# A nanobody against a DUF3240 domain, substitution by substitution

The target, a DUF3240 domain-containing protein from Gammaproteobacteria: MLIQNNSLEQLLVVIAPVEIKDDLVDTLMSLECVSGFNFSEIGGYSKTHSQYDIGEQVQGYRKLQRFEIVHQSIEEAIILKALKKVCRNAQIRYWISPINSMGHI

The starting nanobody, numbered sequentially along its chain: QVQLVESGGGLVQPGGSLRLSCAASGFDSSKAGFNWYRQVPGQGLEWVTSITSRGIILYADSVKGRFTVSRDNPKSTVSLQMNSLKPEDTGVYYCMALRRIEGIIYHWGQGTQVTVSS

Let us begin with the site. The nanobody's framework covered the target's helices: Y37 hydrogen-bonded to the backbone of I74, W47 lay against A77, I78 and K81, D61 formed a salt bridge with K81, and L45 and W108 met I3. Its CDRs reached the target's loop around E32 and C33, along with helical E75, K81 and A82.

Every structure and verdict here comes from computation, not from a binding measurement. Each variant was compared with the template, the best design up to that point.

## N35L and S50L

With N35L in CDR1 and S50L in CDR2, the first variant was expected to be a far weaker binder. Both original residues only grazed target I78. The leucines may have crowded that spot, but there was no reliable pose to inspect.

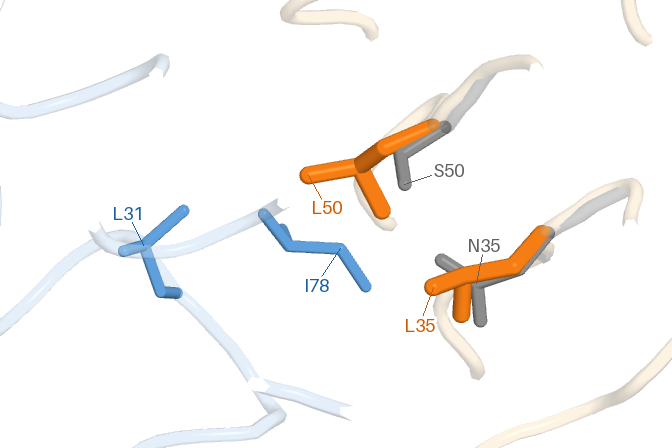
S50L and N35L are overlaid on the template's pose near target L31 and I78, with old side chains gray, new ones orange and target residues blue. Each close-up shows one of several predicted models, with close polar atoms joined by dashes; the text follows the consensus of the predictions, so the two can differ.

## I56T and Y59R

The CDR2 pair I56T and Y59R also gave a much weaker predicted binder, with no dependable pose. The old residues merely brushed target S30 and K81, respectively, so their contacts leave the drop unexplained.

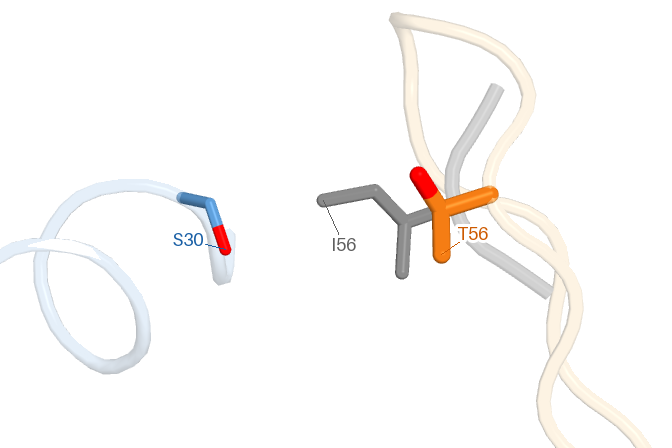
I56T is overlaid on the template's pose beside target S30.

## I57V and Y59W

A far weaker binder was again expected from I57V with Y59W. These CDR2 positions had only skimmed target K85 and K81, and the variant could not be placed confidently. Even conservative substitutions at the margin could evidently matter.

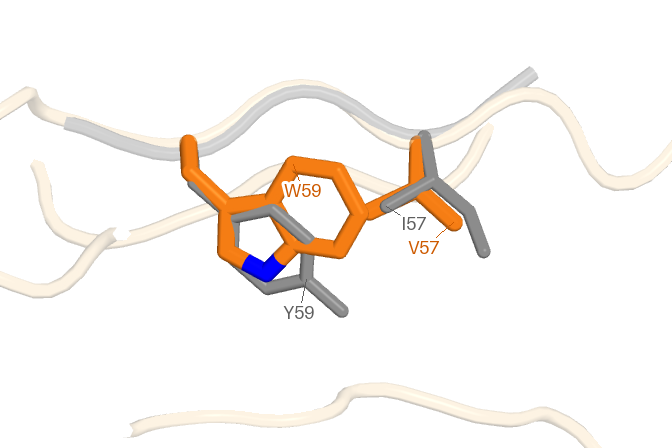
Y59W and I57V are overlaid on the template's pose, with no target residue close enough to draw.

## T52S and L98H

Combining T52S in CDR2 with L98H in CDR3 produced what was expected to be a stronger binder, and it became the template. Position 52 remained in light contact with the target loop. Where leucine had rested on target C33, histidine also met E32 and hydrogen-bonded to E75. A polar ring plausibly suited these acidic neighbors, although neither substitution was tried alone.

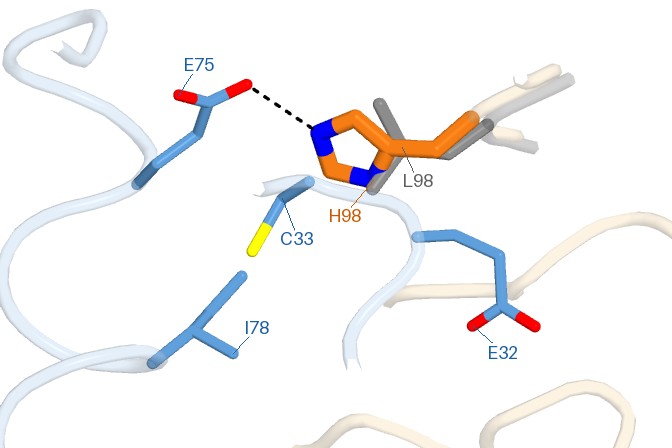
L98H is shown among target E32, C33, E75 and I78.

## S50F and S52Q

Next came S50F and S52Q, and the prediction was a weaker binder. Unlike the lightly touching serines, F50 pressed on target I78 and Q52 hydrogen-bonded to the backbone of target S30 and E32. However, binder H98 lost its bond to E75 and I104 left V34 and S35, suggesting that extra bulk in CDR2 disturbed CDR3.

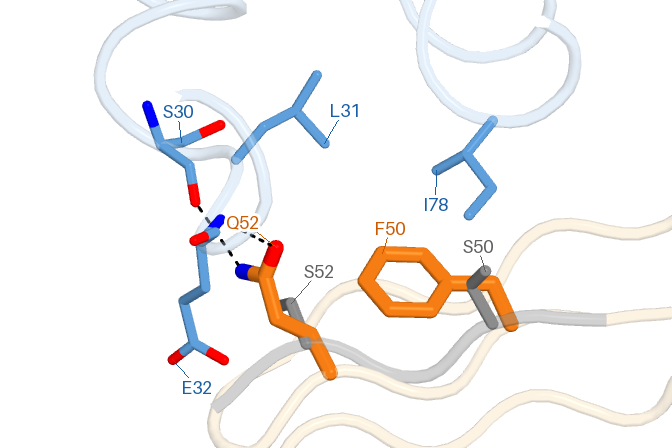
S52Q and S50F are shown with target S30, L31, E32 and I78.

## R54K

R54K alone, in CDR2, was expected to make a stronger binder and was carried forward. Arginine had leaned on target S30, whereas lysine made no lasting contact. Binder W108 gained a hydrogen bond to target Q4, but that distant change does not readily explain the benefit.

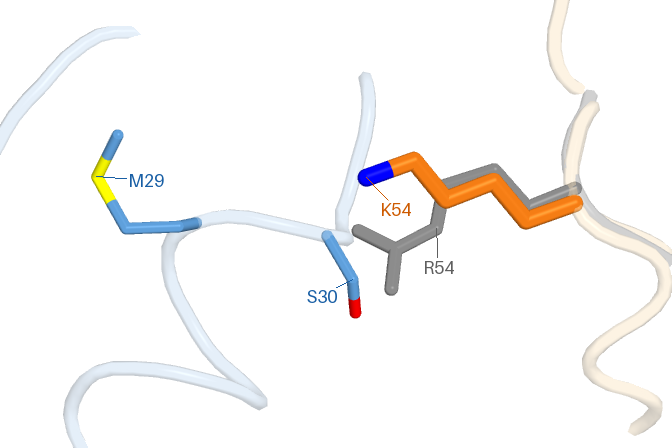
R54K is shown near target M29 and S30.

## L58Y and R99Q

With L58Y in CDR2 and R99Q in CDR3, predicted binding was essentially unchanged, so the template stayed. Tyrosine kept leucine's contacts with target K81 and A82 and added K85. Neither residue at 99 engaged the target steadily.

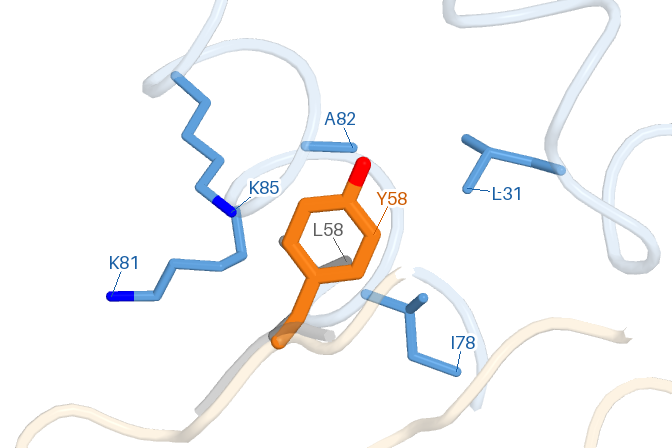
L58Y is shown with target L31, I78, K81, A82 and K85.

## G33Y, I57W, L58E and H98I

The variant carrying G33Y, I57W, L58E and H98I was expected to be a much weaker binder. In CDR1, Y33 reached target E32 and C33, while E58 formed a salt bridge with K85. Against that, I98 could not keep histidine's hydrogen bond to E75, position 57 lost its backbone bond to K85, and binder R100 exchanged its bonds to the M29 and L31 backbone for a bond to that of E32.

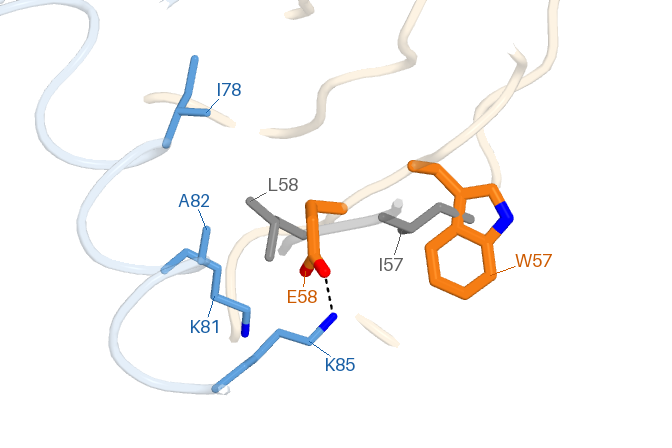
L58E and I57W are shown near target I78, K81, A82 and K85.

## S50V

On its own, S50V yielded a weaker predicted binder. Valine sat more firmly against target I78 than serine had, while binder Y106 lost touch with target Q4. A closer hydrophobic contact was no gain here, perhaps because it shifted the rest of the interface.

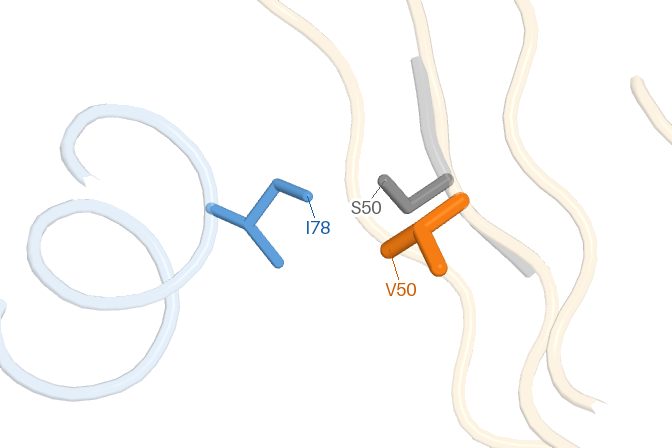
S50V is shown beside target I78.

## S53A and L58N

For S53A with L58N, the expectation was a far weaker binder, and no trustworthy pose emerged. Alanine removed the hydroxyl available for hydrogen bonding to target E32, and asparagine put a polar group where leucine had covered K81 and A82. Either could have been responsible.

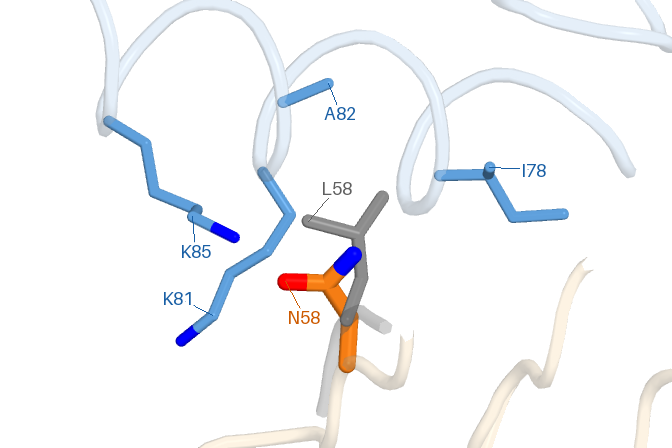
L58N is shown near target I78, K81, A82 and K85.

## S52R, S53Y, H98K and I104Y

Together, S52R, S53Y, H98K and I104Y were expected to make a much weaker binder, whose pose remained uncertain. The old residues had lined the target's loop, with binder S53 bonded to E32 and H98 to E75. The longer replacements may not have fitted, however attractive positive charge looked beside glutamates.

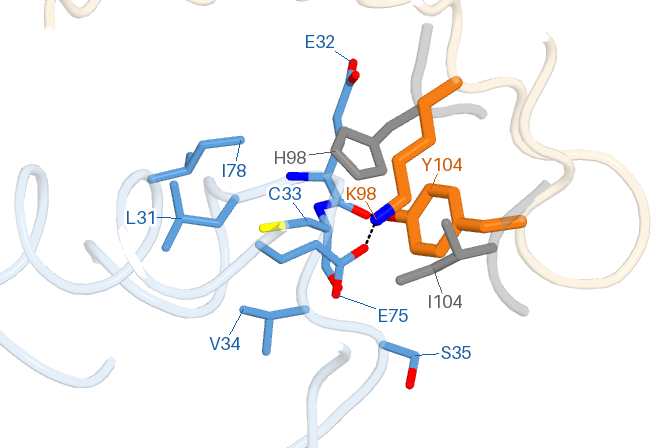
I104Y and H98K are shown with target residues L31 through S35, E75 and I78.

## K31V, S50R, S53E and Y59N

A far weaker predicted binder came from K31V, S50R, S53E and Y59N. Position 53 had hydrogen-bonded to target E32 and now confronted it with another negative charge, while binder K64 approached target K81. Binder H98 and R100 also lost hydrogen bonds. These changes probably outweighed R50's packing on I78 and N59's backbone bond to K81.

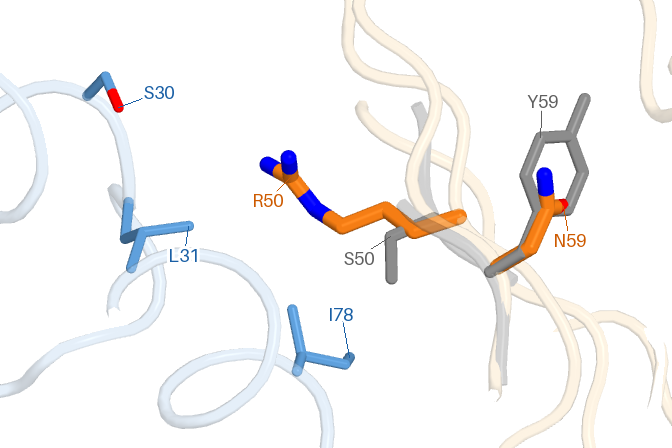
S50R and Y59N are shown with target S30, L31 and I78.

## G33W, N35K, R100Q and Y106F

G33W, N35K, R100Q and Y106F left a variant expected to be a far weaker binder, without a credible pose. In CDR3, R100 had bonded to the backbone of target M29 and L31, and Y106 to E75. Both were altered while CDR1 grew bulkier, so the causes could not be separated.

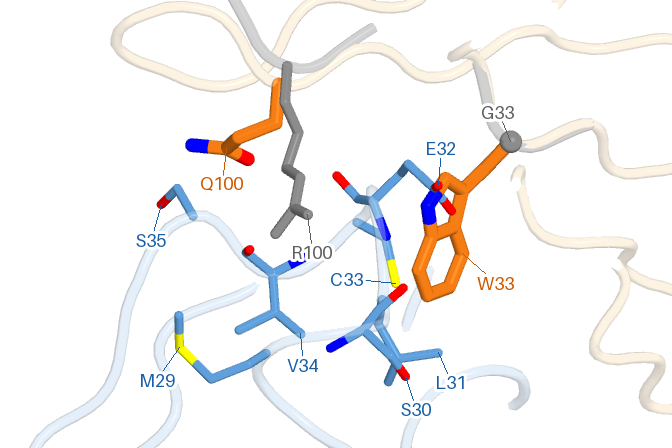
R100Q and G33W are overlaid on the template's pose beside target residues M29 through S35.

## S52L, H98L, I104V and Y106F

The hydrophobic set S52L, H98L, I104V and Y106F was also predicted to give a much weaker binder. L52 gained packing on target L31 and E32, but V104 retained only C33. Neither L98 nor F106 could hydrogen-bond to target E75 as their predecessors had, which probably left its carboxylate poorly satisfied.

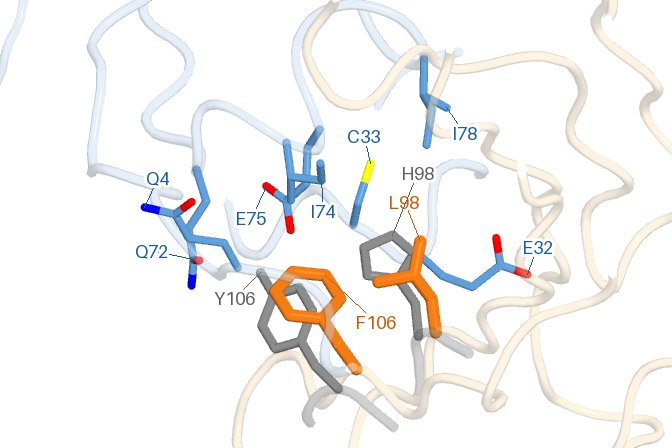
Y106F and H98L are shown with target Q4, E32, C33, Q72, I74, E75 and I78.

## I57W and L58W

Introducing I57W and L58W led to a weaker expected binder. Position 57 kept its backbone bond to target K85, and W58 added L31 to leucine's contacts. Yet binder R100 stopped packing on E32, Y106 left Q4, and W108 lost its bond to Q4, as though the large rings had nudged the nanobody.

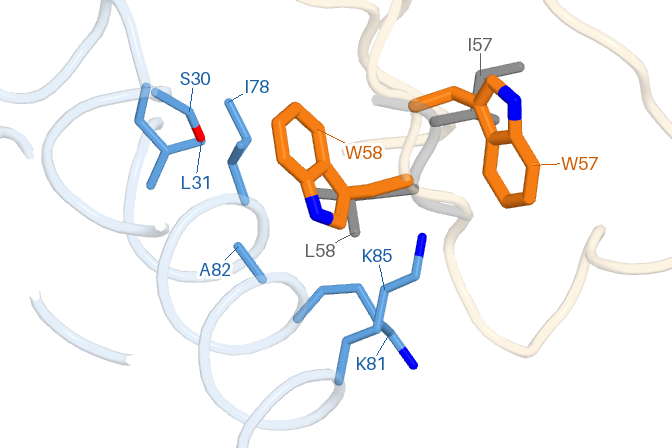
L58W and I57W are shown with target S30, L31, I78, K81, A82 and K85.

## G33D and I104V

With G33D and I104V, the nanobody was expected to be a far weaker binder, and its placement was unreliable. Aspartate may have repelled target E32, which glycine had only grazed, and valine shortened a side chain that had spanned target C33, V34 and S35.

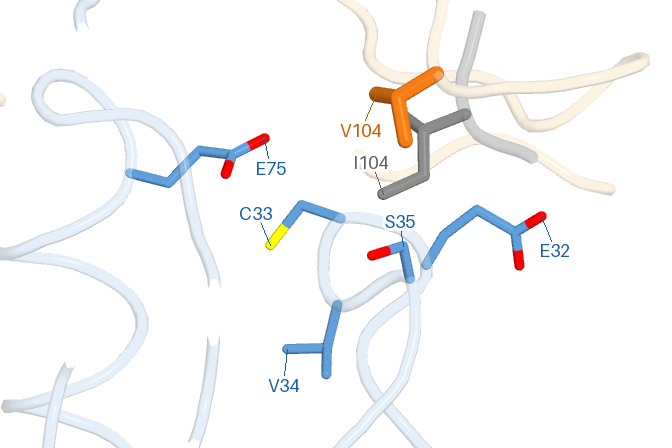
I104V is shown near target E32, C33, V34, S35 and E75.

## G33Q, I56V, R99Q and I101L

G33Q, I56V, R99Q and I101L gave a variant expected to be a stronger binder, which took over as the template. Where glycine had offered little, Q33 lay against target E32 and C33 and hydrogen-bonded to their backbone, a role that suits a neutral amide. V56 touched the target only lightly, and positions 99 and 101 stayed free. Some CDR3 contacts lapsed, including R100's bond to target M29. Glutamine at 33 was the likeliest contributor, though it did not arrive alone.

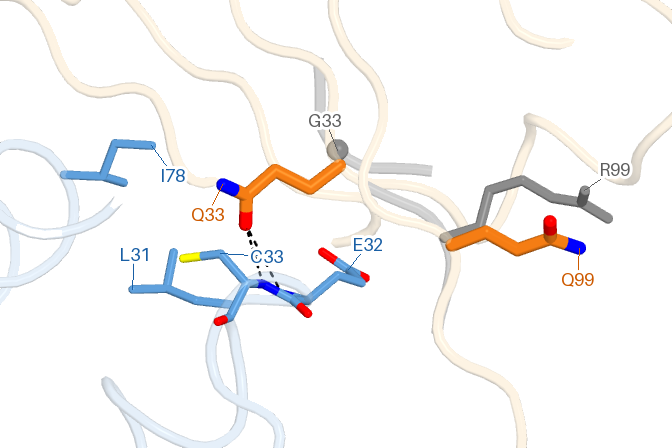
G33Q and R99Q are shown with target L31, E32, C33 and I78.

## Q33Y

The single substitution Q33Y made for a much weaker predicted binder. Tyrosine still met target E32 but lost glutamine's backbone bonds, and binder H98 parted from E32 and E75. This supported the inference that the amide fitted where a bulky ring disrupted its neighbors.

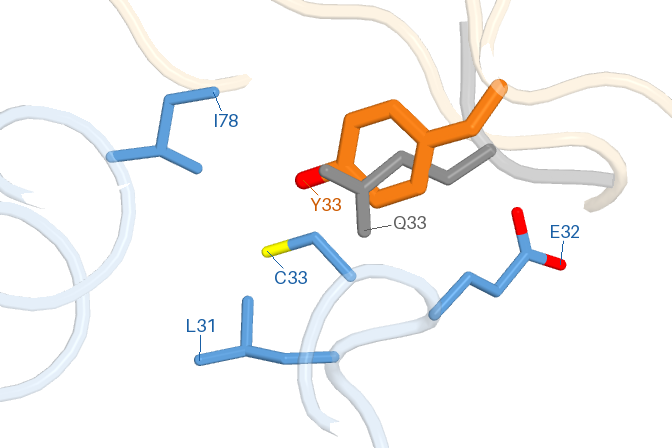
Q33Y is shown with target L31, E32, C33 and I78.

## S50Q

From S50Q, too, a far weaker binder was expected. Glutamine only brushed target L31 and I78, while binder Q33 lost its bonds to the target backbone and binder K64 drew near target K81. As with valine, enlarging position 50 seemed to be paid for elsewhere.

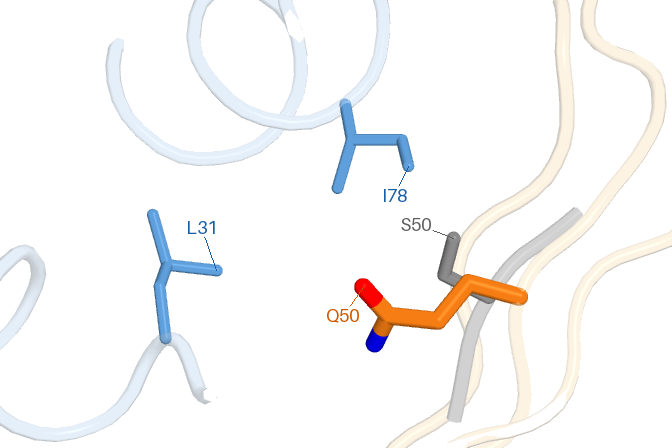
S50Q is shown near target L31 and I78.

## The resulting design

The best design carried G33Q, T52S, R54K, I56V, L98H, R99Q and I101L. It was expected to be a far stronger binder than the starting nanobody, and its interface was modelled with confidence.

Its sequence: QVQLVESGGGLVQPGGSLRLSCAASGFDSSKAQFNWYRQVPGQGLEWVTSISSKGVILYADSVKGRFTVSRDNPKSTVSLQMNSLKPEDTGVYYCMAHQRLEGIIYHWGQGTQVTVSS

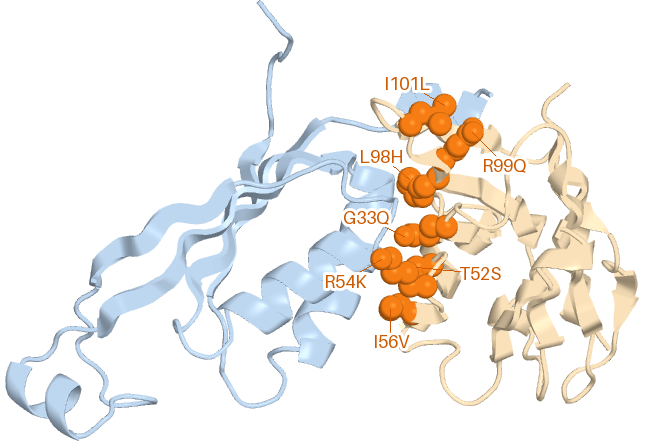
The whole complex is shown with the target pale blue, the binder pale orange and the side chains that differ from the start as orange spheres.

## What this target wants

So what did the predictions favor? Along the target's loop, they favored hydrogen-bonding partners: binder Q33, S52 and R100 for its exposed backbone, and S53 for E32, with I104 covering C33 and S35. Target E75 was best served by the polar rings of binder H98 and Y106.

On the helices, the favored design kept hydrophobic cover from binder W47 and L58, the Y37 bond to the I74 backbone, and the D61 salt bridge to K81. Binder L45, Y94 and W108 gathered around target I3. These framework positions were never varied, so their importance is inferred from contacts alone.

The predictions argued against anything larger than serine at binder position 50 and against tyrosine at 33. Less directly, from combined substitutions, they discouraged acidic residues beside target E32 and nonpolar replacements beside E75. Added packing repeatedly failed to help when existing hydrogen bonds were lost along with it.